Side-chain substitutions in a nanobody against an actinomycete protein

The target was the mycothiol-dependent maleylpyruvate isomerase metal-binding domain-containing protein from Actinomycetes bacterium.

Target sequence: MEAGPRAWIAALRNSHERLAALVAQMSPAQLTNPSYASEWTTAQVLSHLGSGAELAEFSIAAALVPSGTVDREAFPAVWESWNARSPEQRAADCLTTNEARLDRLEQLSDAELAKCGWISSAPSSTRADC

Starting nanobody, numbered sequentially along the chain: QVQLQESGGGLVQAGGSLRLSCAASGRTFSIYSMGWFRQAPGKEREFVATIRSNRGRTYYTDSVKGRFTISRDNAKNTVYLQMNSLKPDDTAVYYCAANDNSNTIAVFESLYDYWGQGTQVTVSS

Here is the predicted structure of the unmutated complex.
Amino acid sequence: MEAGPRAWIAALRNSHERLAALVAQMSPAQLTNPSYASEWTTAQVLSHLGSGAELAEFSIAAALVPSGTVDREAFPAVWESWNARSPEQRAADCLTTNEARLDRLEQLSDAELAKCGWISSAPSSTRADC
Amino acid sequence: QVQLQESGGGLVQAGGSLRLSCAASGRTFSIYSMGWFRQAPGKEREFVATIRSNRGRTYYTDSVKGRFTISRDNAKNTVYLQMNSLKPDDTAVYYCAANDNSNTIAVFESLYDYWGQGTQVTVSS
């Protein structure tokens, strides 16, 4: 049996709380260290996660209106904004943006969530992944 | 601008409790994210807890989770730190701080624009 959308949102909340605990223990120097066995620093990983959470708002917004589409032309401005941030700001903003995404998902009605989760099977230039 | 003043520090036996208060003066307290930091002798100042202006969500460093509670009262322009089950390792000067330009989860001291002068907490064994 697959978990329903509320179970997925709860799992995302749990992951967010673990991430927040890890980030809260990091020194500024640790943010510039290589992440686990990768070429990316920890701050770059956090910037990637945070910008992804910010971009997910476009998908949620599109799913909640009829014929909504994702404006991908806005994406480069988001990436430029995140790339300009200091390591500490990337880490803090990652937590902030991810929490905002979770708050949004937790406040959606069951009907609204059904629009997000079930649009992904349609042929479309947009995917409303919640 | 905001000015911050901590109070409520003191000497307490291990296992005891203290409640710190941070009174804010100035405009628009309700828009600030507030934090508590502490500095033990010979150590760098470290993050303890933060409370966002929006929805009042809270974040804690691992060593205080389950023992400390940050809260805010926007009507009184005050943020609190309830410290329970105190340990000698909690001995430090405790600082209140405010972040005025974002509703961010500010877990690093460099993200805070305004600081109180600190209040001493000493936990005897």
């Amino acid at each position: 049996m697959e978990a329903g959308p509320r179970a997925w949102i709860a799992a995302l909340r749990n992951s967010h709380e673990r991430l927040a605990a890890l980030v809260a223990q990091m020194s500024p120097a640790q943010l510039t260290n290589p992440s686990y066995a990768s070429e990316w620093t920890t701050a770059q990983v956090l910037s990637h996660l945070g910008s992804g959470a910010e971009l997910a708002e476009f998908s949620i917004a599109a799913a909640l209106v009829p014929s909504g589409t994702v404006d991908r032309e806005a994406f480069p401005a988001v990436w430029e904004s995140w790339n300009a941030r200091s390591p500490e700001q990337r880490a803090a903003d990652c937590l902030t943006t991810n929490e905002a995404r979770l708050d949004r998902l937790e406040q959606l009605s069951d009907a609204e969530l059904a629009k997000c989760g079930w649009i992904s099977s349609a042929p479309s230039s947009t995917r409303a992944d919640c | 601008q905001v000015q911050l003043q901590e109070s409520g520090g003191g000497l307490v036996q291990a296992g005891g409790s203290l409640r710190l208060s941070c009174a804010a003066s100035g405009r628009t307290f309700s828009i600030y994210s507030m934090g508590w930091f502490r500095q033990a002798p010979g150590k760098e100042r470290e993050f303890v807890a933060t409370i966002r202006s929006n929805r009042g969500r809270t974040y804690y460093t691992d060593s205080v989770k389950g023992r400390f509670t940050i809260s805010r009262d926007n009507a009184k322009n005050t943020v609190y730190l309830q410290m329970n089950s105190l340990k000698p390792d909690d001995t430090a000067v405790y600082y209140c701080a405010a972040n005025d330009n974002s509703n961010t989860i500010a877990v690093f001291e460099s993200l805070y624009d305004y600081w109180g002068q600190g209040t001493q907490v000493t936990v005897s064994s």

All structures and binding outcomes described here were predicted by computation, and none was measured.

The first trial put valine in place of Leu111 in the binder's CDR3. In silico, the variant underperformed the template, meaning the best design so far, here the starting nanobody. Leucine had rested against target Gln89, whereas the valine variant could not be placed reliably on the target. The shorter, beta-branched side chain may have fitted the loop poorly.

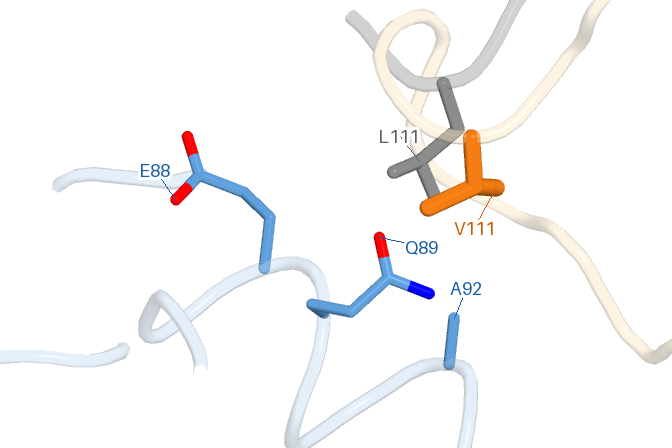
Valine in place of binder Leu111 near target Glu88, Gln89 and Ala92, with the old side chain gray, the new one orange and target residues blue. Each close-up shows one of several predicted models, with close polar atoms joined by dashes; the text goes by what most predictions agree on, which may be fewer bonds.

Lysine in place of Tyr32, in CDR1, performed on a par with the template in the second trial and was not kept. Neither residue made a lasting contact with the target, which probably explained the indifference.

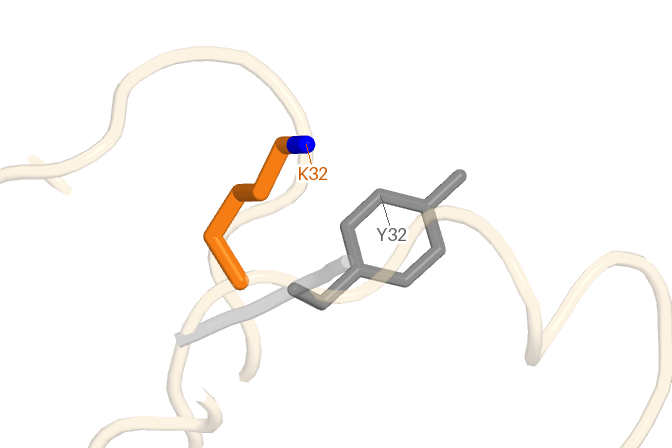
Lysine in place of binder Tyr32, with no target residue close enough to draw.

The third trial combined arginine in place of Asn103 with lysine in place of Phe108, both in CDR3, and underperformed by a wide margin. Binder Asn103 had only grazed target Thr96, but the phenylalanine ring had nestled among target Val23, Leu31, Glu88 and Ala91. No dependable complex emerged. A charge in that largely nonpolar patch was a plausible cause, although neither substitution was tested alone.

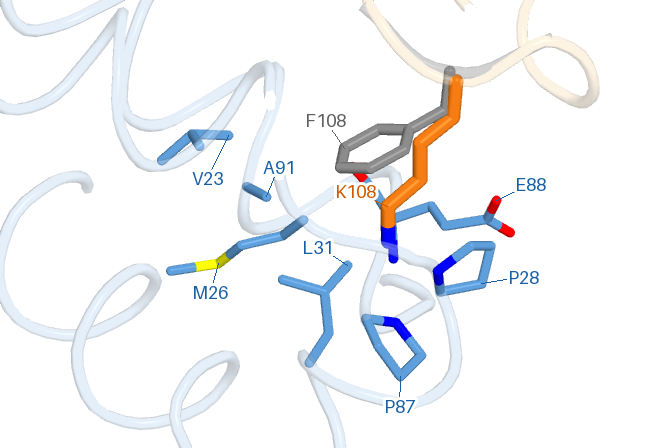
Lysine in place of binder Phe108, laid onto the earlier design's pose, near target Val23, Pro28, Leu31, Glu88 and Ala91.

With phenylalanine in place of Arg55 in CDR2 and aspartate in place of Asn103 in CDR3, the fourth variant outperformed the template in silico. Binder Arg55 had formed a salt bridge with target Asp103, which the phenylalanine merely brushed. The binder's new aspartate, like the asparagine before it, scarcely reached target Thr96. Elsewhere, target Glu88 gained packing from binder Leu111 but lost a hydrogen bond from binder Ser110, and binder Tyr59 stopped packing against target Glu99. These contacts did not explain the gain, and neither substitution could be credited alone. Both entered the template.

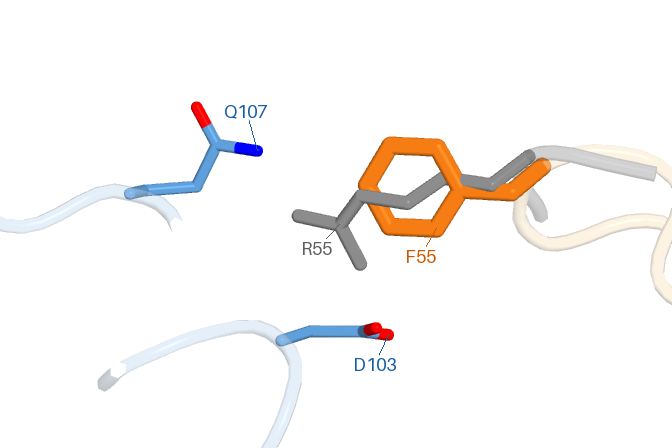
Phenylalanine in place of binder Arg55, near target Asp103 and Gln107.

In the fifth trial, leucine in place of Ile105 and tryptophan in place of Phe108 gave a binder that greatly underperformed. The isoleucine had lain against target Leu95 and Thr96, with a backbone hydrogen bond to the latter, while the phenylalanine had occupied the patch around target Val23 and Leu31. The variant found no convincing orientation. Since both replacements were hydrophobic, shape or size probably mattered at one or both sites.

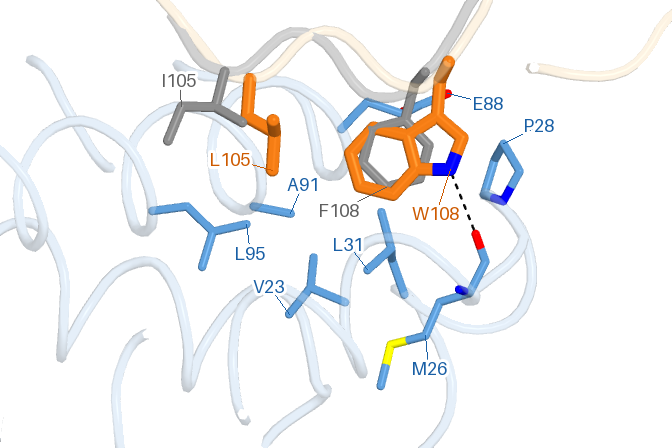
Leucine and tryptophan in place of binder Ile105 and Phe108, near target Val23, Leu31, Glu88, Ala91 and Leu95.

The sixth trial, glutamate in place of Asp100 in CDR3, left predicted performance about level, and the template stood. Neither acid engaged the target steadily. Binder Thr104 lost its packing and hydrogen bond with target Ala92, apparently at little cost.

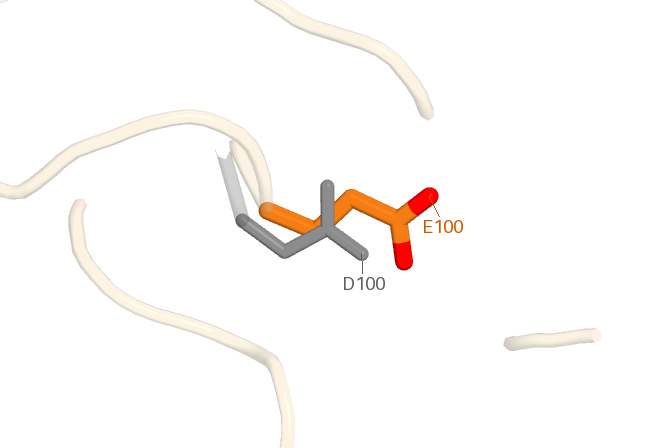
Glutamate in place of binder Asp100, with no target residue near enough to show.

Glutamate in place of Ser102 and isoleucine in place of Leu111, paired in the seventh trial, underperformed severely. Binder Ser102 had hydrogen-bonded to target Gln89, and binder Leu111 had leaned on target Glu88 and Gln89. The variant's placement was uncertain. Repulsion from target Glu88 and Asp93 might have contributed, as might beta branching at binder position 111, which recalled the earlier valine.

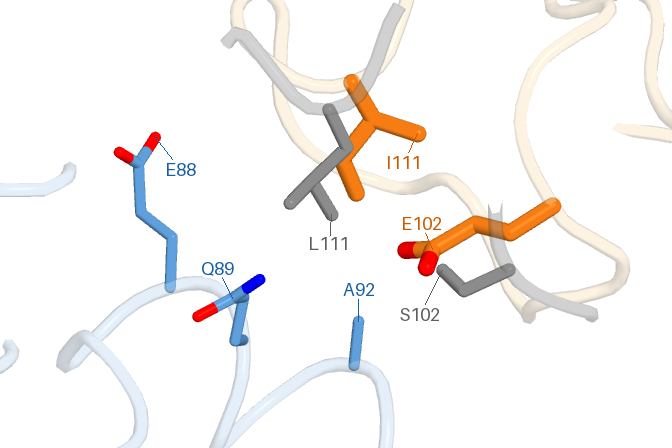
Glutamate and isoleucine in place of binder Ser102 and Leu111, near target Glu88, Gln89 and Ala92.

The eighth trial put lysine in place of Arg57 in CDR2 and roughly matched the template. Arginine had packed against target Glu99 and formed salt bridges with target Glu99 and Asp103, despite the nearby positive charge of target Arg13. Lysine, also close to that charge, kept only the bridge to Glu99, while binder Arg52 lost its own bridge to that residue. A cation reaching Glu99 seemed sufficient here, but the template retained arginine.

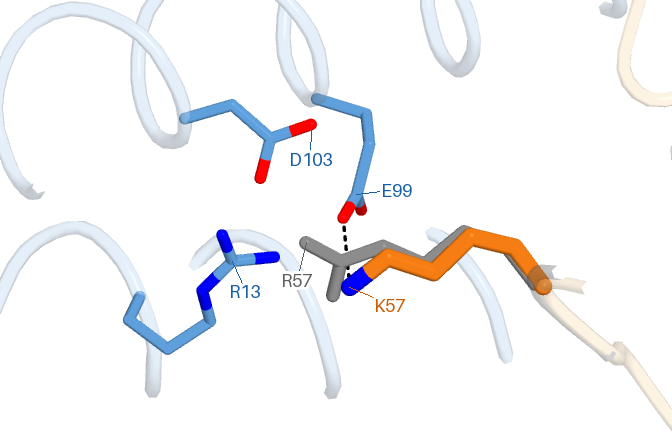
Lysine in place of binder Arg57, near target Arg13, Glu99 and Asp103.

For the ninth trial, the binder received leucine in place of Arg57 and isoleucine in place of Val107, and it underperformed heavily in silico. No trustworthy arrangement was found. Leucine could not reproduce the arginine's salt bridges, and isoleucine added bulk where valine had met target Ala24. Either change could have been responsible.

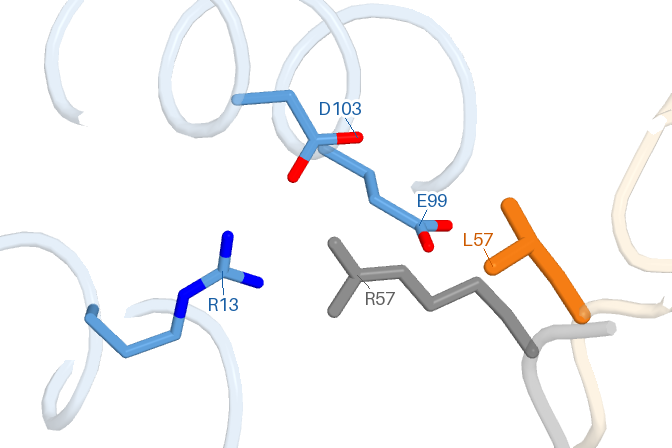
Leucine in place of binder Arg57, near target Arg13, Glu99 and Asp103.

The tenth trial, with glycine in place of Ser102 and leucine in place of Thr104 in CDR3, underperformed the template. Glycine gave up the serine's hydrogen bond to target Gln89. Threonine had hydrogen-bonded to the backbone of target Ala92 and Asp93, as well as to the Asp93 and Thr96 side chains, whereas leucine preserved only the packing against Ala92. Binder Arg52 also lost its salt bridge to target Glu99. The missing polar contacts probably mattered, though their shares could not be separated.

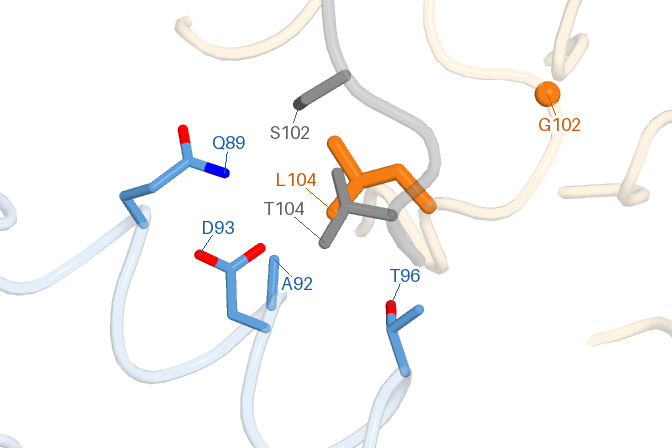
Glycine and leucine in place of binder Ser102 and Thr104, near target Gln89, Ala92, Asp93 and Thr96.

Methionine in place of binder Arg57, the sole substitution of the eleventh trial, underperformed by a large margin. With a long but neutral side chain where arginine had paired with target Glu99 and Asp103, the nanobody had no well-defined position on the target. Together with the tolerance for lysine, this suggested that the site needed positive charge more than length.

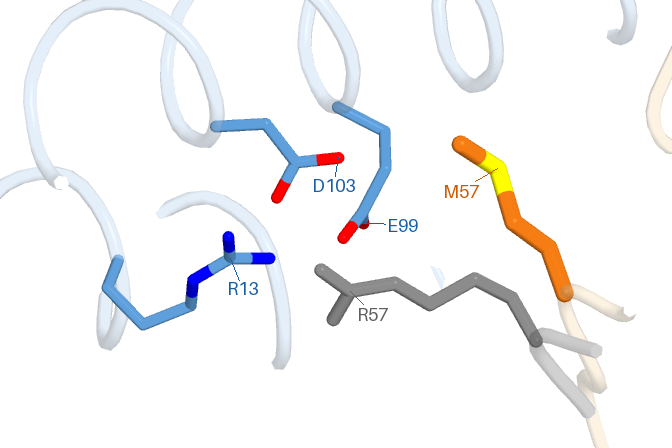
Methionine in place of binder Arg57, near target Arg13, Glu99 and Asp103.

The twelfth trial put arginine in place of binder Ser102 and outperformed the template in silico. The serine's hydrogen bond to target Gln89 gave way to packing against that residue and a salt bridge with target Asp93. The new ion pair apparently outweighed both the proximity of target Arg85 and the loosening of binder Leu111 from target Glu88 and Gln89. Arg102 was carried forward.

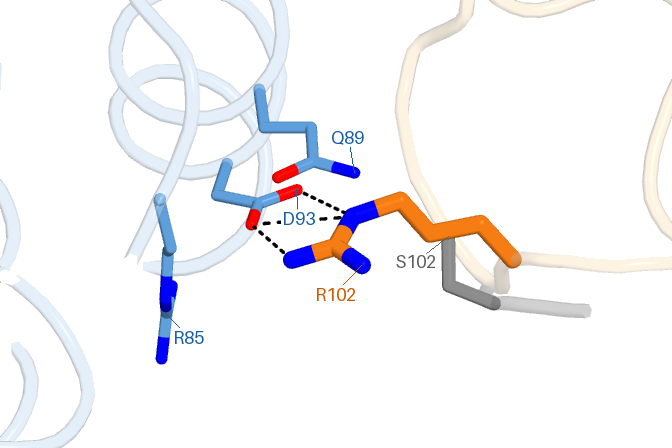
Arginine in place of binder Ser102, near target Arg85, Gln89 and Asp93.

Leucine in place of Ile105 and serine in place of Leu111 made up the thirteenth trial, in which the binder underperformed greatly and could not be positioned with confidence. Binder Leu111 had by then only skimmed the target, while Ile105 had sat against target Leu95 and Thr96. Both variants containing Leu105 had fared very poorly, which cast suspicion on it without isolating its effect.

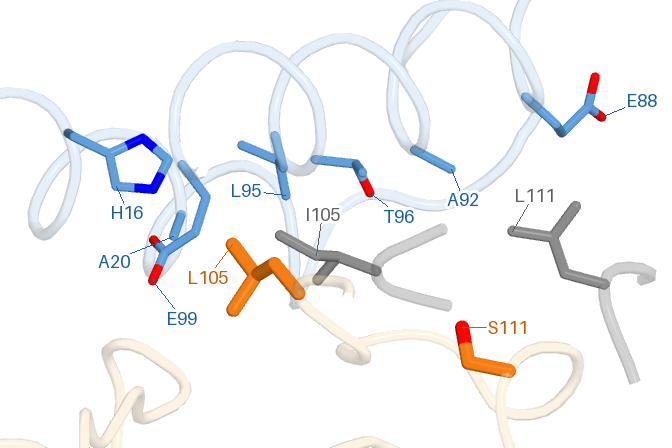
Leucine and serine in place of binder Ile105 and Leu111, near target Glu88, Ala92, Leu95, Thr96 and Glu99.

In the fourteenth trial, leucine in place of Tyr59 in CDR2 outperformed the template and was adopted. Tyrosine had touched target Ala20 and hydrogen-bonded to target Glu99. Leucine gave up that bond but covered both Ala20 and Ala24, so an aliphatic side chain may have better suited this alanine-rich helix face. Binder Thr61 gained a hydrogen bond to target Gln25, and binder Phe108 and Leu111 gained packing against target Pro28 and Glu88, respectively, while binder Val107 lost its contact with target Ala24.

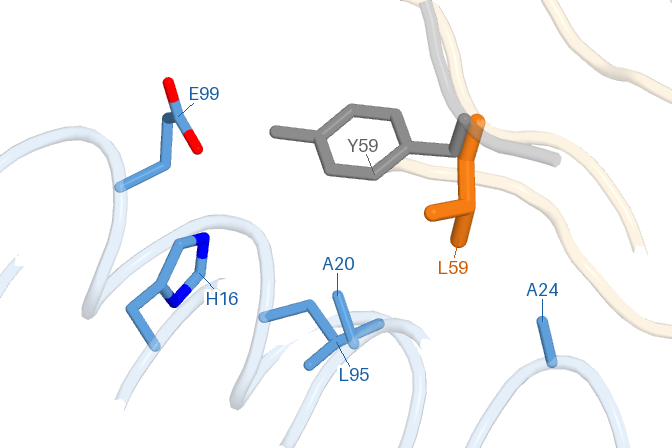
Leucine in place of binder Tyr59, near target His16, Ala20, Ala24, Leu95 and Glu99.

The fifteenth trial put serine back in place of binder Arg102, and the variant underperformed in silico. The hydrogen bond to target Gln89 returned, but the salt bridge to target Asp93 disappeared, as did the bond between binder Thr61 and target Gln25. The reversal supported the value of arginine in a second background.

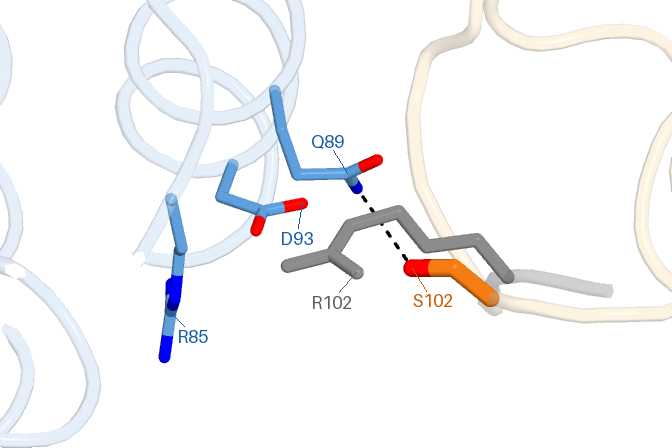
Serine in place of binder Arg102, near target Arg85, Gln89 and Asp93.

Glutamate in place of binder Thr104 underperformed the template in the sixteenth trial. The threonine's hydrogen bonds vanished, and a negative charge now stood beside target Asp93, where it was probably repelled. Binder Arg102 also ceased to lie against target Gln89 or near target Arg85.

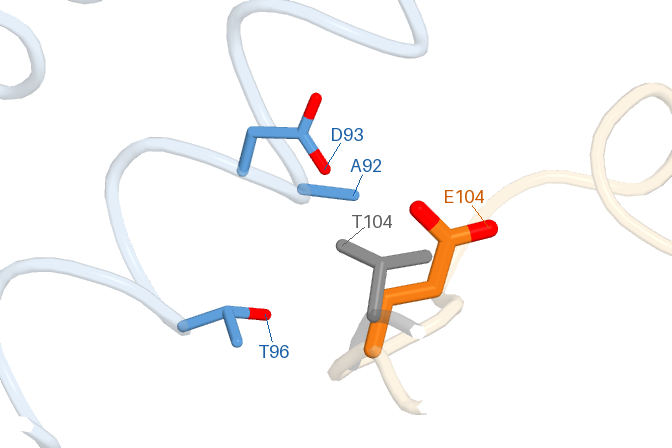
Glutamate in place of binder Thr104, near target Ala92, Asp93 and Thr96.

The seventeenth trial tested arginine in place of binder Thr104, which also underperformed. Arginine formed a salt bridge with target Asp93 but lacked the threonine's hydrogen-bond network. Target Glu99 exchanged its bridge with binder Arg57 for one with Arg52 and gained packing from binder Ile105. Binder Val107 regained target Ala24, while binder Arg102 drew away from target Gln89 and Arg85. Since neither charge matched threonine, the site appeared to prefer a small hydroxyl-bearing residue.

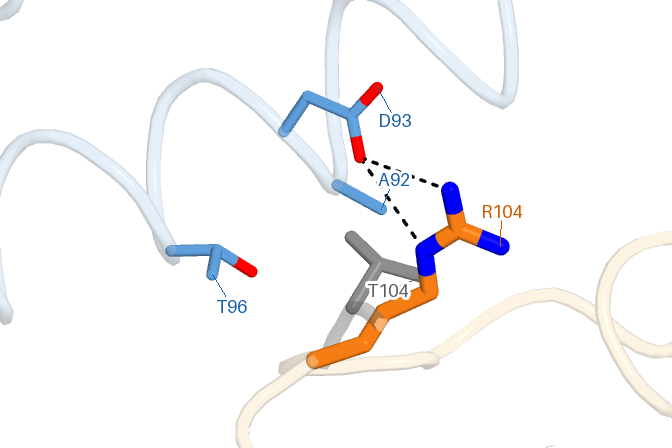
Arginine in place of binder Thr104, near target Ala92, Asp93 and Thr96.

The best design overall was the template from the fourteenth trial, carrying Phe55, Leu59, Arg102 and Asp103. It far outperformed the starting nanobody in silico, and its interface was predicted with confidence.

Final sequence: QVQLQESGGGLVQAGGSLRLSCAASGRTFSIYSMGWFRQAPGKEREFVATIRSNFGRTLYTDSVKGRFTISRDNAKNTVYLQMNSLKPDDTAVYYCAANDNRDTIAVFESLYDYWGQGTQVTVSS

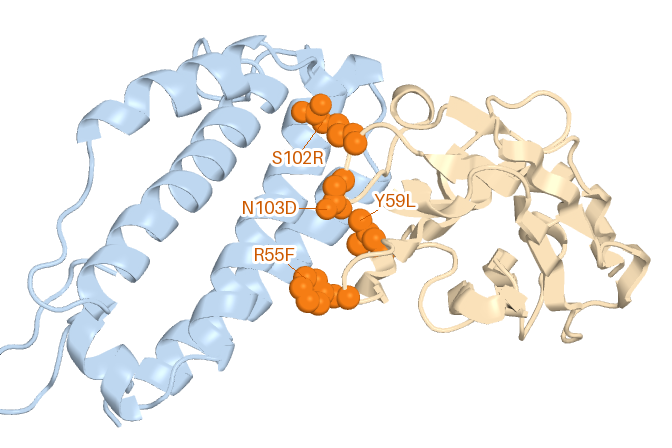
The whole final complex, with the target pale blue, the binder pale orange and the side chains that differ from the start as orange spheres.

Against this mostly helical site, the predictions favored positive charge at binder position 57, facing target Glu99 and Asp103, and arginine at 102, facing target Asp93. They favored threonine at 104 for hydrogen bonding to the target helix at Ala92, Asp93 and Thr96. The preferred nonpolar contacts were binder Leu59 on target Ala20 and Ala24, binder Ile105 on target Leu95 and Thr96, and binder Phe108 in the patch around target Val23 and Leu31, although the last two were changed only in combinations. Binder Phe55 and Asp103 were likewise supported only as a pair. The predictions disfavored a neutral residue at binder position 57, a long charged one at 104 and valine at 111, and, less certainly, an acid at 102 or a change of shape or charge at 105 and 108.